# Shaping a minibinder against a Bartonella ABC-type ATPase

The target is an ABC-type ATPase from Bartonella, possibly just one domain of it. Its binding site is made of helices and a short loop, and mixes nonpolar side chains with charged and polar ones.

Target sequence: MQPELWIIAGVNGAGKTTFTTCRKFKMPIVNPDVLPGAPVEQGIAAVKQREALVKAQQSFAVETTATGNVFLKKVQDIKNQGFRINLVYIGLDSAKTSGLRVRSRVKSGGHNIVKEDIERRYPRSMANLPKLMEIADLSLVFDNSTSRAYSLVLHRDKGHVQFIRKDLPQWAVKAIPEKILFLNSEDKSG

The starting minibinder, 92 residues long: MEVNIPGFDTKAKLTLTKGPTGKGFKGAKFYIELEEELDDFDADEEVMAEDVALFFLRNGIPNVKDSMKSKIEYSEKKKKEVKRWKINVEVL

Predicted structure:
Amino acid sequence: MQPELWIIAGVNGAGKTTFTTCRKFKMPIVNPDVLPGAPVEQGIAAVKQREALVKAQQSFAVETTATGNVFLKKVQDIKNQGFRINLVYIGLDSAKTSGLRVRSRVKSGGHNIVKEDIERRYPRSMANLPKLMEIADLSLVFDNSTSRAYSLVLHRDKGHVQFIRKDLPQWAVKAIPEKILFLNSEDKSG
Amino acid sequence: MEVNIPGFDTKAKLTLTKGPTGKGFKGAKFYIELEEELDDFDADEEVMAEDVALFFLRNGIPNVKDSMKSKIEYSEKKKKEVKRWKINVEVL
């Protein structure tokens, strides 16, 4: 059976951990935030977990902001090693919403993120969404702007759009290429 | 010395601290300036920490104590905002 990588992506405060918990993922979840230590220590542990799972050809999930080109290269490398790539992206309507959710998390004992980083991460996370969709075999895009109820925006499987929400959130219109949003099947020969 | 951090197009200035006998190293300090990475978010703390972690793992060092600080400043020389990182790592 083909091993799978589930990428649970979104800005800080988007609800990635709640998503994996509520959906009762039945595989290891690599999330540096739940590992002990300072950031580099957490990174070492996360890299070791991920590399061991890839070497074992064992399905796993990662929780990530997905905001860097390094991550895209790592995903491509894992795909080249025979993994099916499944993307779950959880979007928020604004950097302000991200900041509010992060501040609420800090009051509950979570890690703080500097406001300037939140403001820069938000648009870049959305810019990486279409890049991740190009690599992924499955893409599930959700909106979590107004409640903890995740609202499906887009379901795409191997280049075929299975579902797209009629009343798209503004952030999704900005982040997802128009050819995907507006039925690019009219131009396909197959 | 200057080294590439995996996955970045920018070199980091790296200072290694030798052990008591001069064999191996017991710490590292990274100074990183990511002018173009600001537009790509490669400079996020999570991403930077993982890439620095890869440096230590590739050197066979799985146990460290670290601190990371960053600052976004306008660079008059580059006429751009740049993100500057100072990352101190002590080998345990």

All structures and outcomes here are computed rather than measured, with each effect reflecting how a predicted interface is rated. Each variant is made from, and compared with, the best design so far, called the current lead.

## The binder's central loop and helix face

What happens with L38W/S70R, which alters a binder loop and a strand? The variant ranks far worse than the starting design. The binder's Leu38 rests against target Arg120 and hydrogen bonds through its backbone to target Arg124, while Ser70 has no lasting contact. The mutated binder cannot be placed reliably on the target. Tryptophan may be too bulky here, but the added arginine could also be responsible.

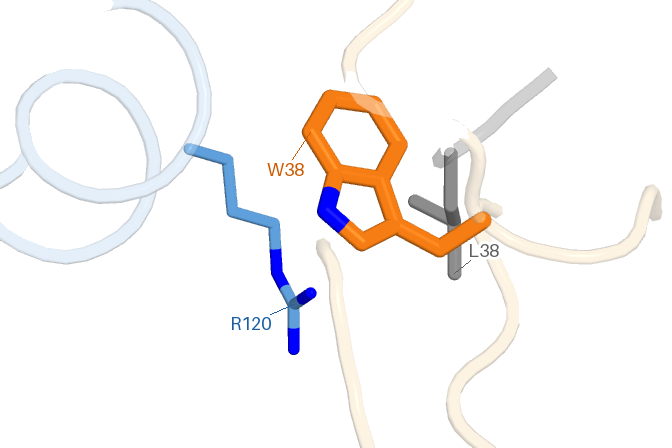
L38W is overlaid on the earlier pose beside target Arg120, with the old side chain in gray, the new one in orange and the target in blue. Throughout, dashed lines are the polar contacts of just the one model drawn; the text counts only contacts that most of the models share.

How does D40L/A53F, in the loop and helix, fare? Predicted binding is greatly reduced. The binder's Asp40 only grazes target Arg124, whereas its Ala53 sits against target Gly43 and Ile44. No dependable complex emerges after the mutations. A phenyl ring might not fit where a methyl group does, though this pair cannot separate the two effects.

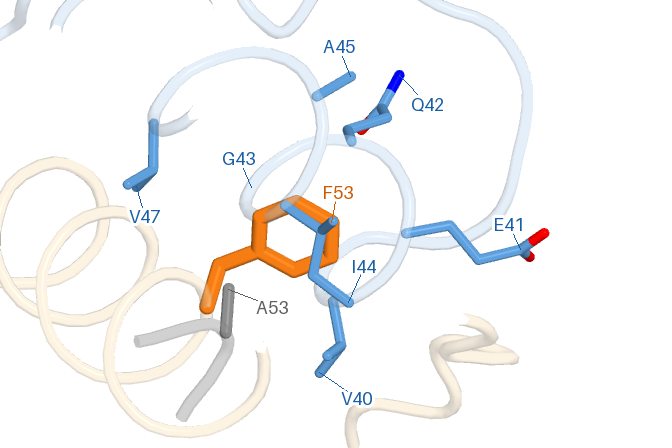
A53F is superimposed on the earlier pose, near target Val40, Gly43, Ile44 and Val47.

What about the loop mutation D40E alone? It ranks far worse. Glutamate keeps the charge and adds just one methylene group, yet the binder's placement becomes uncertain. The faint contact between binder Asp40 and target Arg124 does not explain so large an effect.

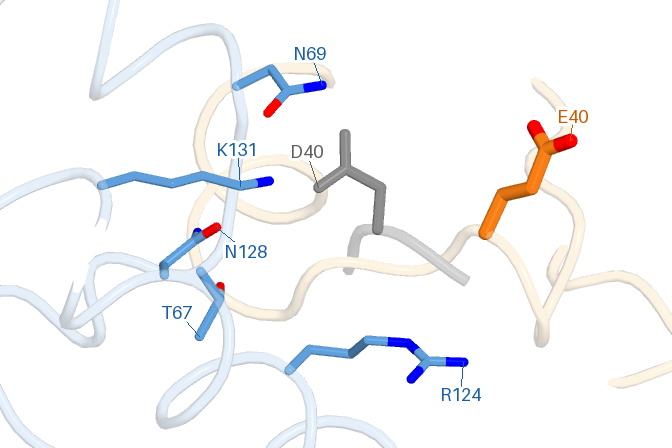
D40E is laid onto the earlier pose, with target Thr67, Asn69 and Arg124 among the residues shown.

Where does D42N/E50S, which removes two negative charges, leave the design? Predicted affinity is much lower. The binder's Asp42 lies against target Gly68 and Asn69 and hydrogen bonds to the latter's backbone, while its helix residue Glu50 forms salt bridges with target Arg50 and Lys74. The variant has no trustworthy pose. Short, neutral serine cannot replace those salt bridges, a plausible cost, although D42N may contribute.

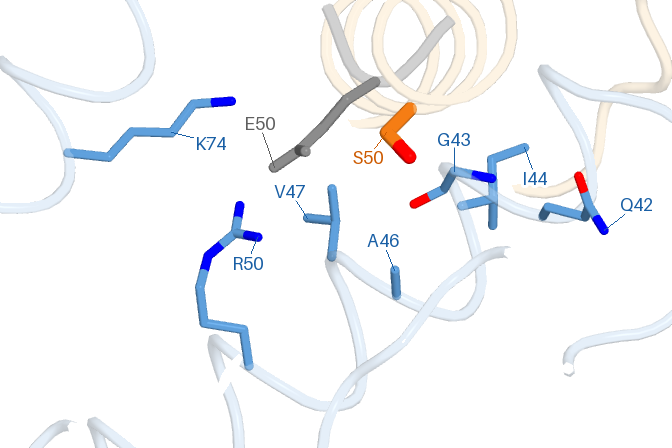
E50S appears on the earlier pose, with target residues including Arg50 and Lys74.

And if A53V is the only mutation in the helix? Predicted binding is sharply reduced. The binder's Ala53 meets the target helix at Gly43 and Ile44, and with valine no convincing complex is found. Glycine has no side chain and lets helices approach closely, so branched valine probably crowds the junction. The same reasoning fits the earlier phenylalanine.

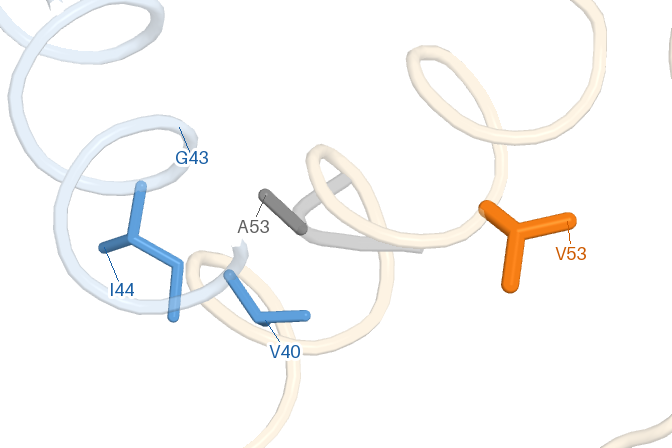
A53V is overlaid on the earlier pose next to target Val40, Gly43 and Ile44.

What comes of E45F/D66L, which puts nonpolar residues in the helix and a strand? This pair ranks far worse, so the starting design is still the current lead. The binder's Glu45 touches target Pro39. Its Asp66 contacts target Ala38 and Val40 and hydrogen bonds to the backbone of Val40 and Glu41, despite sitting near Glu41's negative charge. Leucine's side chain cannot make such bonds, but with two mutations and no reliable pose, the cause stays open.

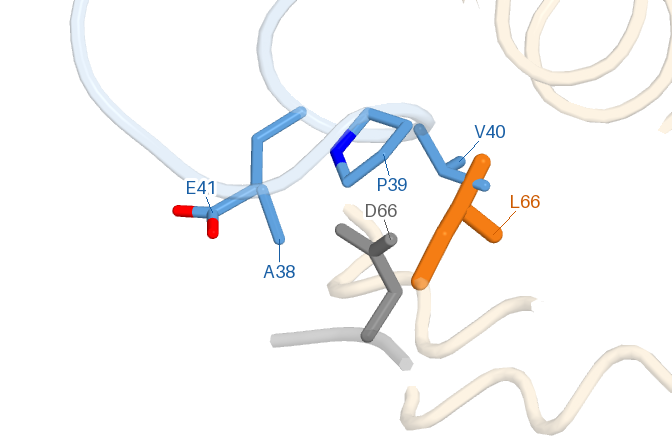
D66L is set on the earlier pose alongside target Ala38, Pro39, Val40 and Glu41.

## The start of the helix and a nearby strand

How does the helix respond to E46Q? Predicted binding is improved, and this variant becomes the current lead. The binder's Glu46 only brushes target Pro32, Glu63, Thr64 and Thr65, whereas Gln46 settles against Pro32. Elsewhere, binder Phe41 gains contact with target Gly68, and binder Asp39 loses its backbone hydrogen bond to target Arg124. A neutral amide of similar size may be easier to accommodate than a carboxylate near a proline and an acidic residue.

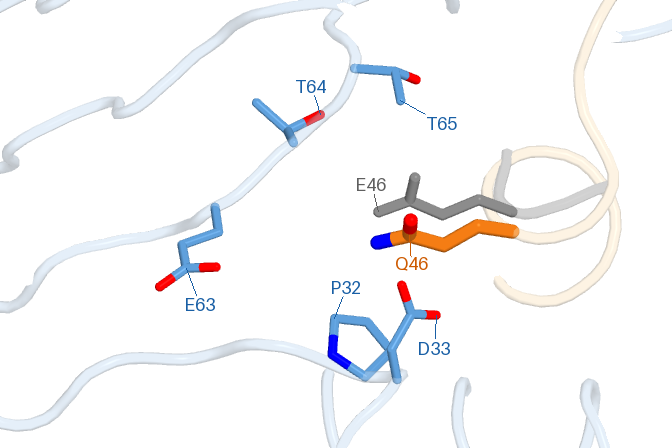
E46Q is shown with target Pro32, Asp33, Glu63, Thr64 and Thr65.

What is the effect of V47R/I72W, in the helix and strand? The variant ranks far worse than the current lead. Beforehand, binder Val47 touches target Gly68 and binder Ile72 touches target Arg120; afterwards, the binder's position is unresolved. Both replacements are larger, and arginine brings positive charge toward an already basic region, so crowding or repulsion could be involved.

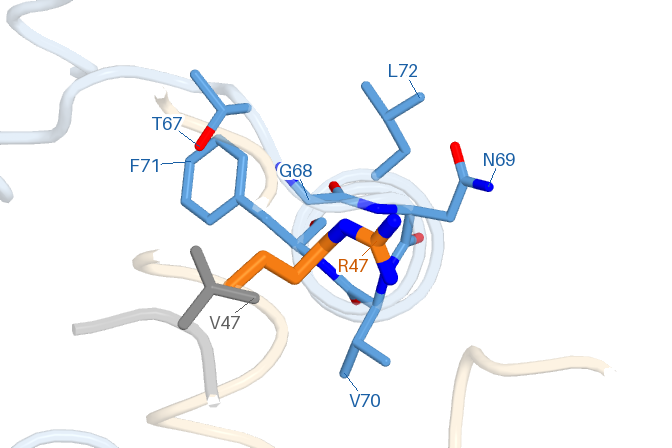
V47R is superimposed on the earlier pose, beside the target segment from Thr67 to Leu72.

What does D66M do on the strand? Predicted affinity is higher, and the mutation joins E46Q in the current lead. The binder's Met66 gives up aspartate's hydrogen bonds to the target backbone and leans on target Ile44 instead. The pose shifts: binder Asp9 forms a salt bridge with target Lys73, and binder Gln46 reaches target Asp33 and Pro39. Some contacts disappear, including the hydrogen bond from binder Asp44 to target Thr65.

A flexible nonpolar chain probably suits Ile44, and it removes the like charge near target Glu41. Leucine also removes that charge, so the earlier result may reflect its branched shape or the accompanying E45F.

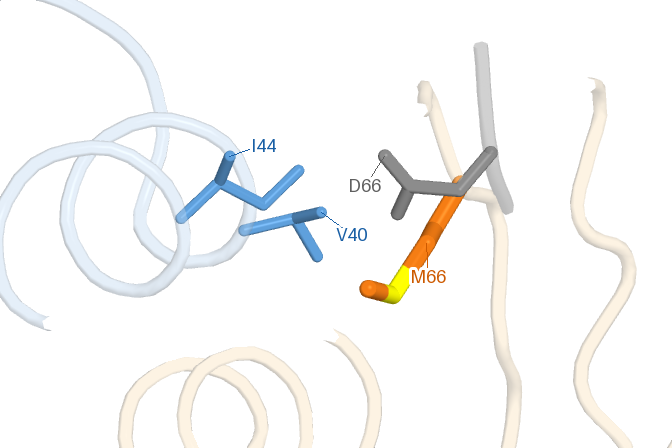
D66M is shown near target Val40 and Ile44, with the old binder laid onto the new pose.

## Around the target's loop

How does F41N/V47E, which makes a loop position and a helix position polar, compare? It ranks better, and both mutations are carried forward. The binder's Phe41 lies against target Gly68 and Asn69, with a backbone hydrogen bond to Arg124. Its replacement, Asn41, contacts target Gly68 and Val70 and hydrogen bonds to the backbone of Asn69 and Val70. Binder Val47 has no stable contact in the shifted pose, but Glu47 hydrogen bonds to target Thr65 and forms a salt bridge with target Arg121.

The binder's Gly7 and Asp40 also gain hydrogen bonds, to target Lys73 and Asn69 respectively. Exposed backbone and a nearby arginine seem to favor polar partners, though this variant cannot apportion the gain between the mutations.

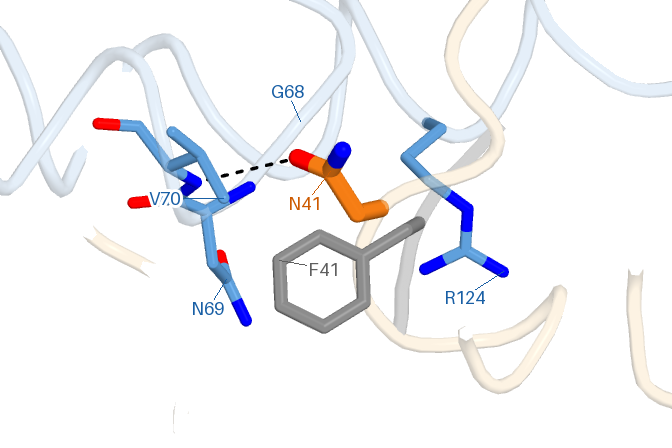
F41N is pictured with target Gly68, Asn69, Val70 and Arg124.

What if that helix position changes again, through E47F? Predicted affinity is far lower. The binder's Phe47 rests on target Val70 but gives up the hydrogen bond to Thr65 and the salt bridge with Arg121. Binder Asn41 also loses contact with target Gly68, and binder Asp42 loses its backbone bond to target Arg121. This single mutation suggests that glutamate's polar interactions are worth much more here than an aromatic contact.

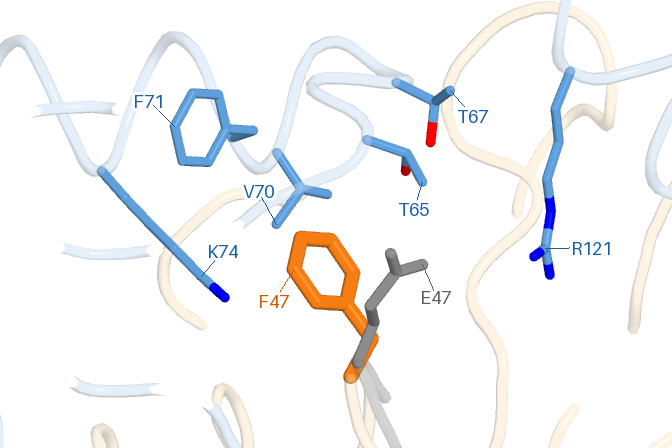
E47F is shown among target residues including Thr65, Val70, Lys74 and Arg121.

How does D40K/S75D, in the loop and strand, rank? It comes out about the same, and the current lead stays. The binder's Lys40 keeps the backbone-to-backbone hydrogen bond with target Asn69, though aspartate's side-chain contacts go. Neither residue at binder position 75 engages the target steadily. In this pose, position 40 may act mainly through its backbone. That tolerance need not extend to the starting design, where D40E is so costly.

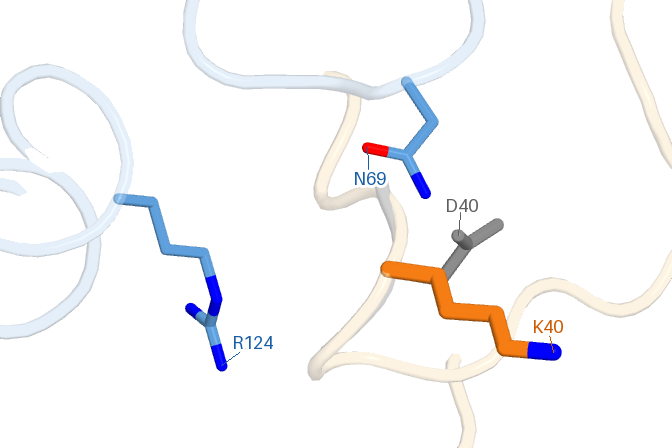
D40K appears with target Asn69 and Arg124.

## The edges of the interface

What follows from L38D in the central loop? Predicted binding is reduced. The binder's Asp38 makes a backbone hydrogen bond to target Arg124 but lacks leucine's contact with Arg120. Binder Asp42 gains a salt bridge with target Arg124, while the hydrogen bonds from binder Gly7 to target Lys73 and from the Asp40 side chain to target Asn69 are lost. Leucine probably suits the nonpolar stem of Arg120, a reminder that an arginine does not always call for an acidic partner.

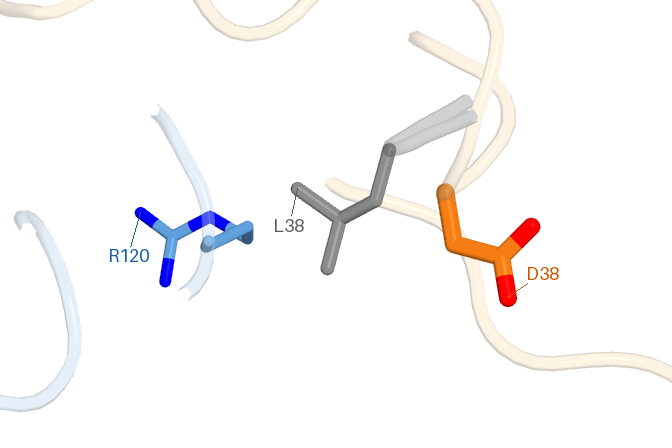
L38D is shown beside target Arg120.

Does F8Y, in a loop near the binder's N terminus, alter the ranking? It is essentially unchanged, and the mutation is not kept. Either ring lies against target Val70, so the added hydroxyl appears to matter little. Binder Asp42 again picks up a salt bridge with target Arg124, without evident benefit.

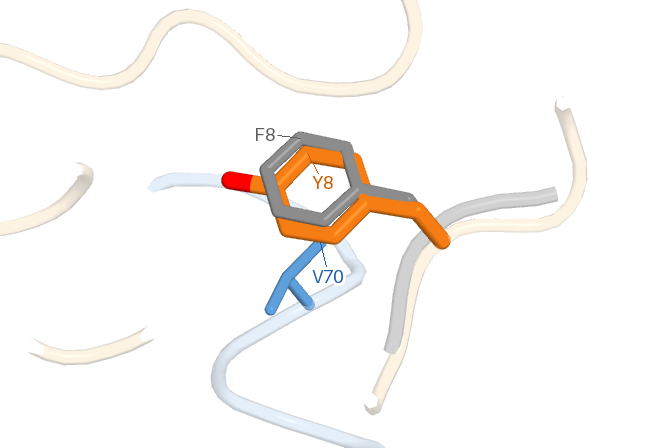
F8Y is pictured next to target Val70.

What about L57M, toward the far end of the helix? Predicted affinity stays about level, so the current lead keeps leucine. The binder's Leu57 touches target Glu51, and Met57 reaches Lys48 as well. Binder Glu50 gains contact with target Val47, but binder Glu47 loses its hydrogen bond to target Thr65, and binder Arg58 its salt bridge with target Glu51. The gains and losses may cancel.

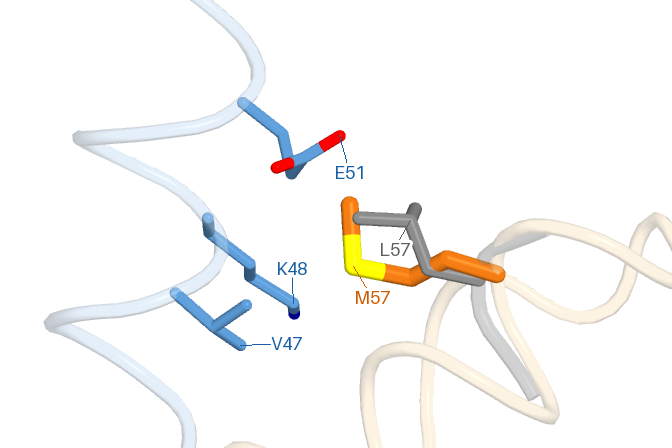
L57M is shown with target Val47, Lys48 and Glu51.

## The whole interface

The best design overall carries F41N/E46Q/V47E/D66M. It ranks far better than the start, and its interface is predicted with confidence.

Its sequence: MEVNIPGFDTKAKLTLTKGPTGKGFKGAKFYIELEEELDDNDADEQEMAEDVALFFLRNGIPNVKMSMKSKIEYSEKKKKEVKRWKINVEVL

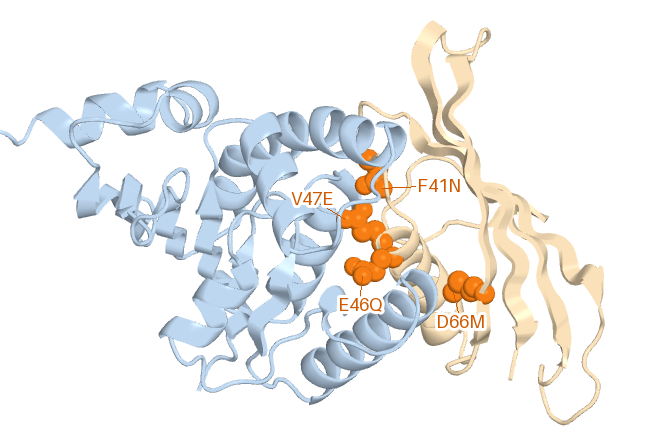
The whole final complex shows the target in pale blue and the binder in pale orange, with side chains that differ from the start as orange spheres.

The predictions favor nonpolar binder residues along the target helix: Ala49 and Met68 against target Val40, a small Ala53 and a flexible Met66 against target Ile44, and Leu54 against target Val47. At the edges, they favor leucine at binder position 38 against target Arg120, and accept phenylalanine or tyrosine at position 8 and leucine or methionine at 57.

Around those contacts, the favored binder is polar. It has neutral amides at position 41, for the backbone of target Asn69 and Val70, and at 46, beside target Pro32 and Asp33. Its glutamate at 47 meets target Thr65 and Arg121. Further acids at binder positions 9, 42, 44, 50 and 51 pair with the target's lysines and arginines in the model, though none is tested alone.

The predictions argue most directly against enlarging binder Ala53, placing phenylalanine at 47, placing aspartate at 38 and, at least in the starting design, lengthening Asp40 to glutamate. Removing the acids at 42 and 50 together is also disfavored, as are the pairs L38W/S70R, E45F/D66L and V47R/I72W.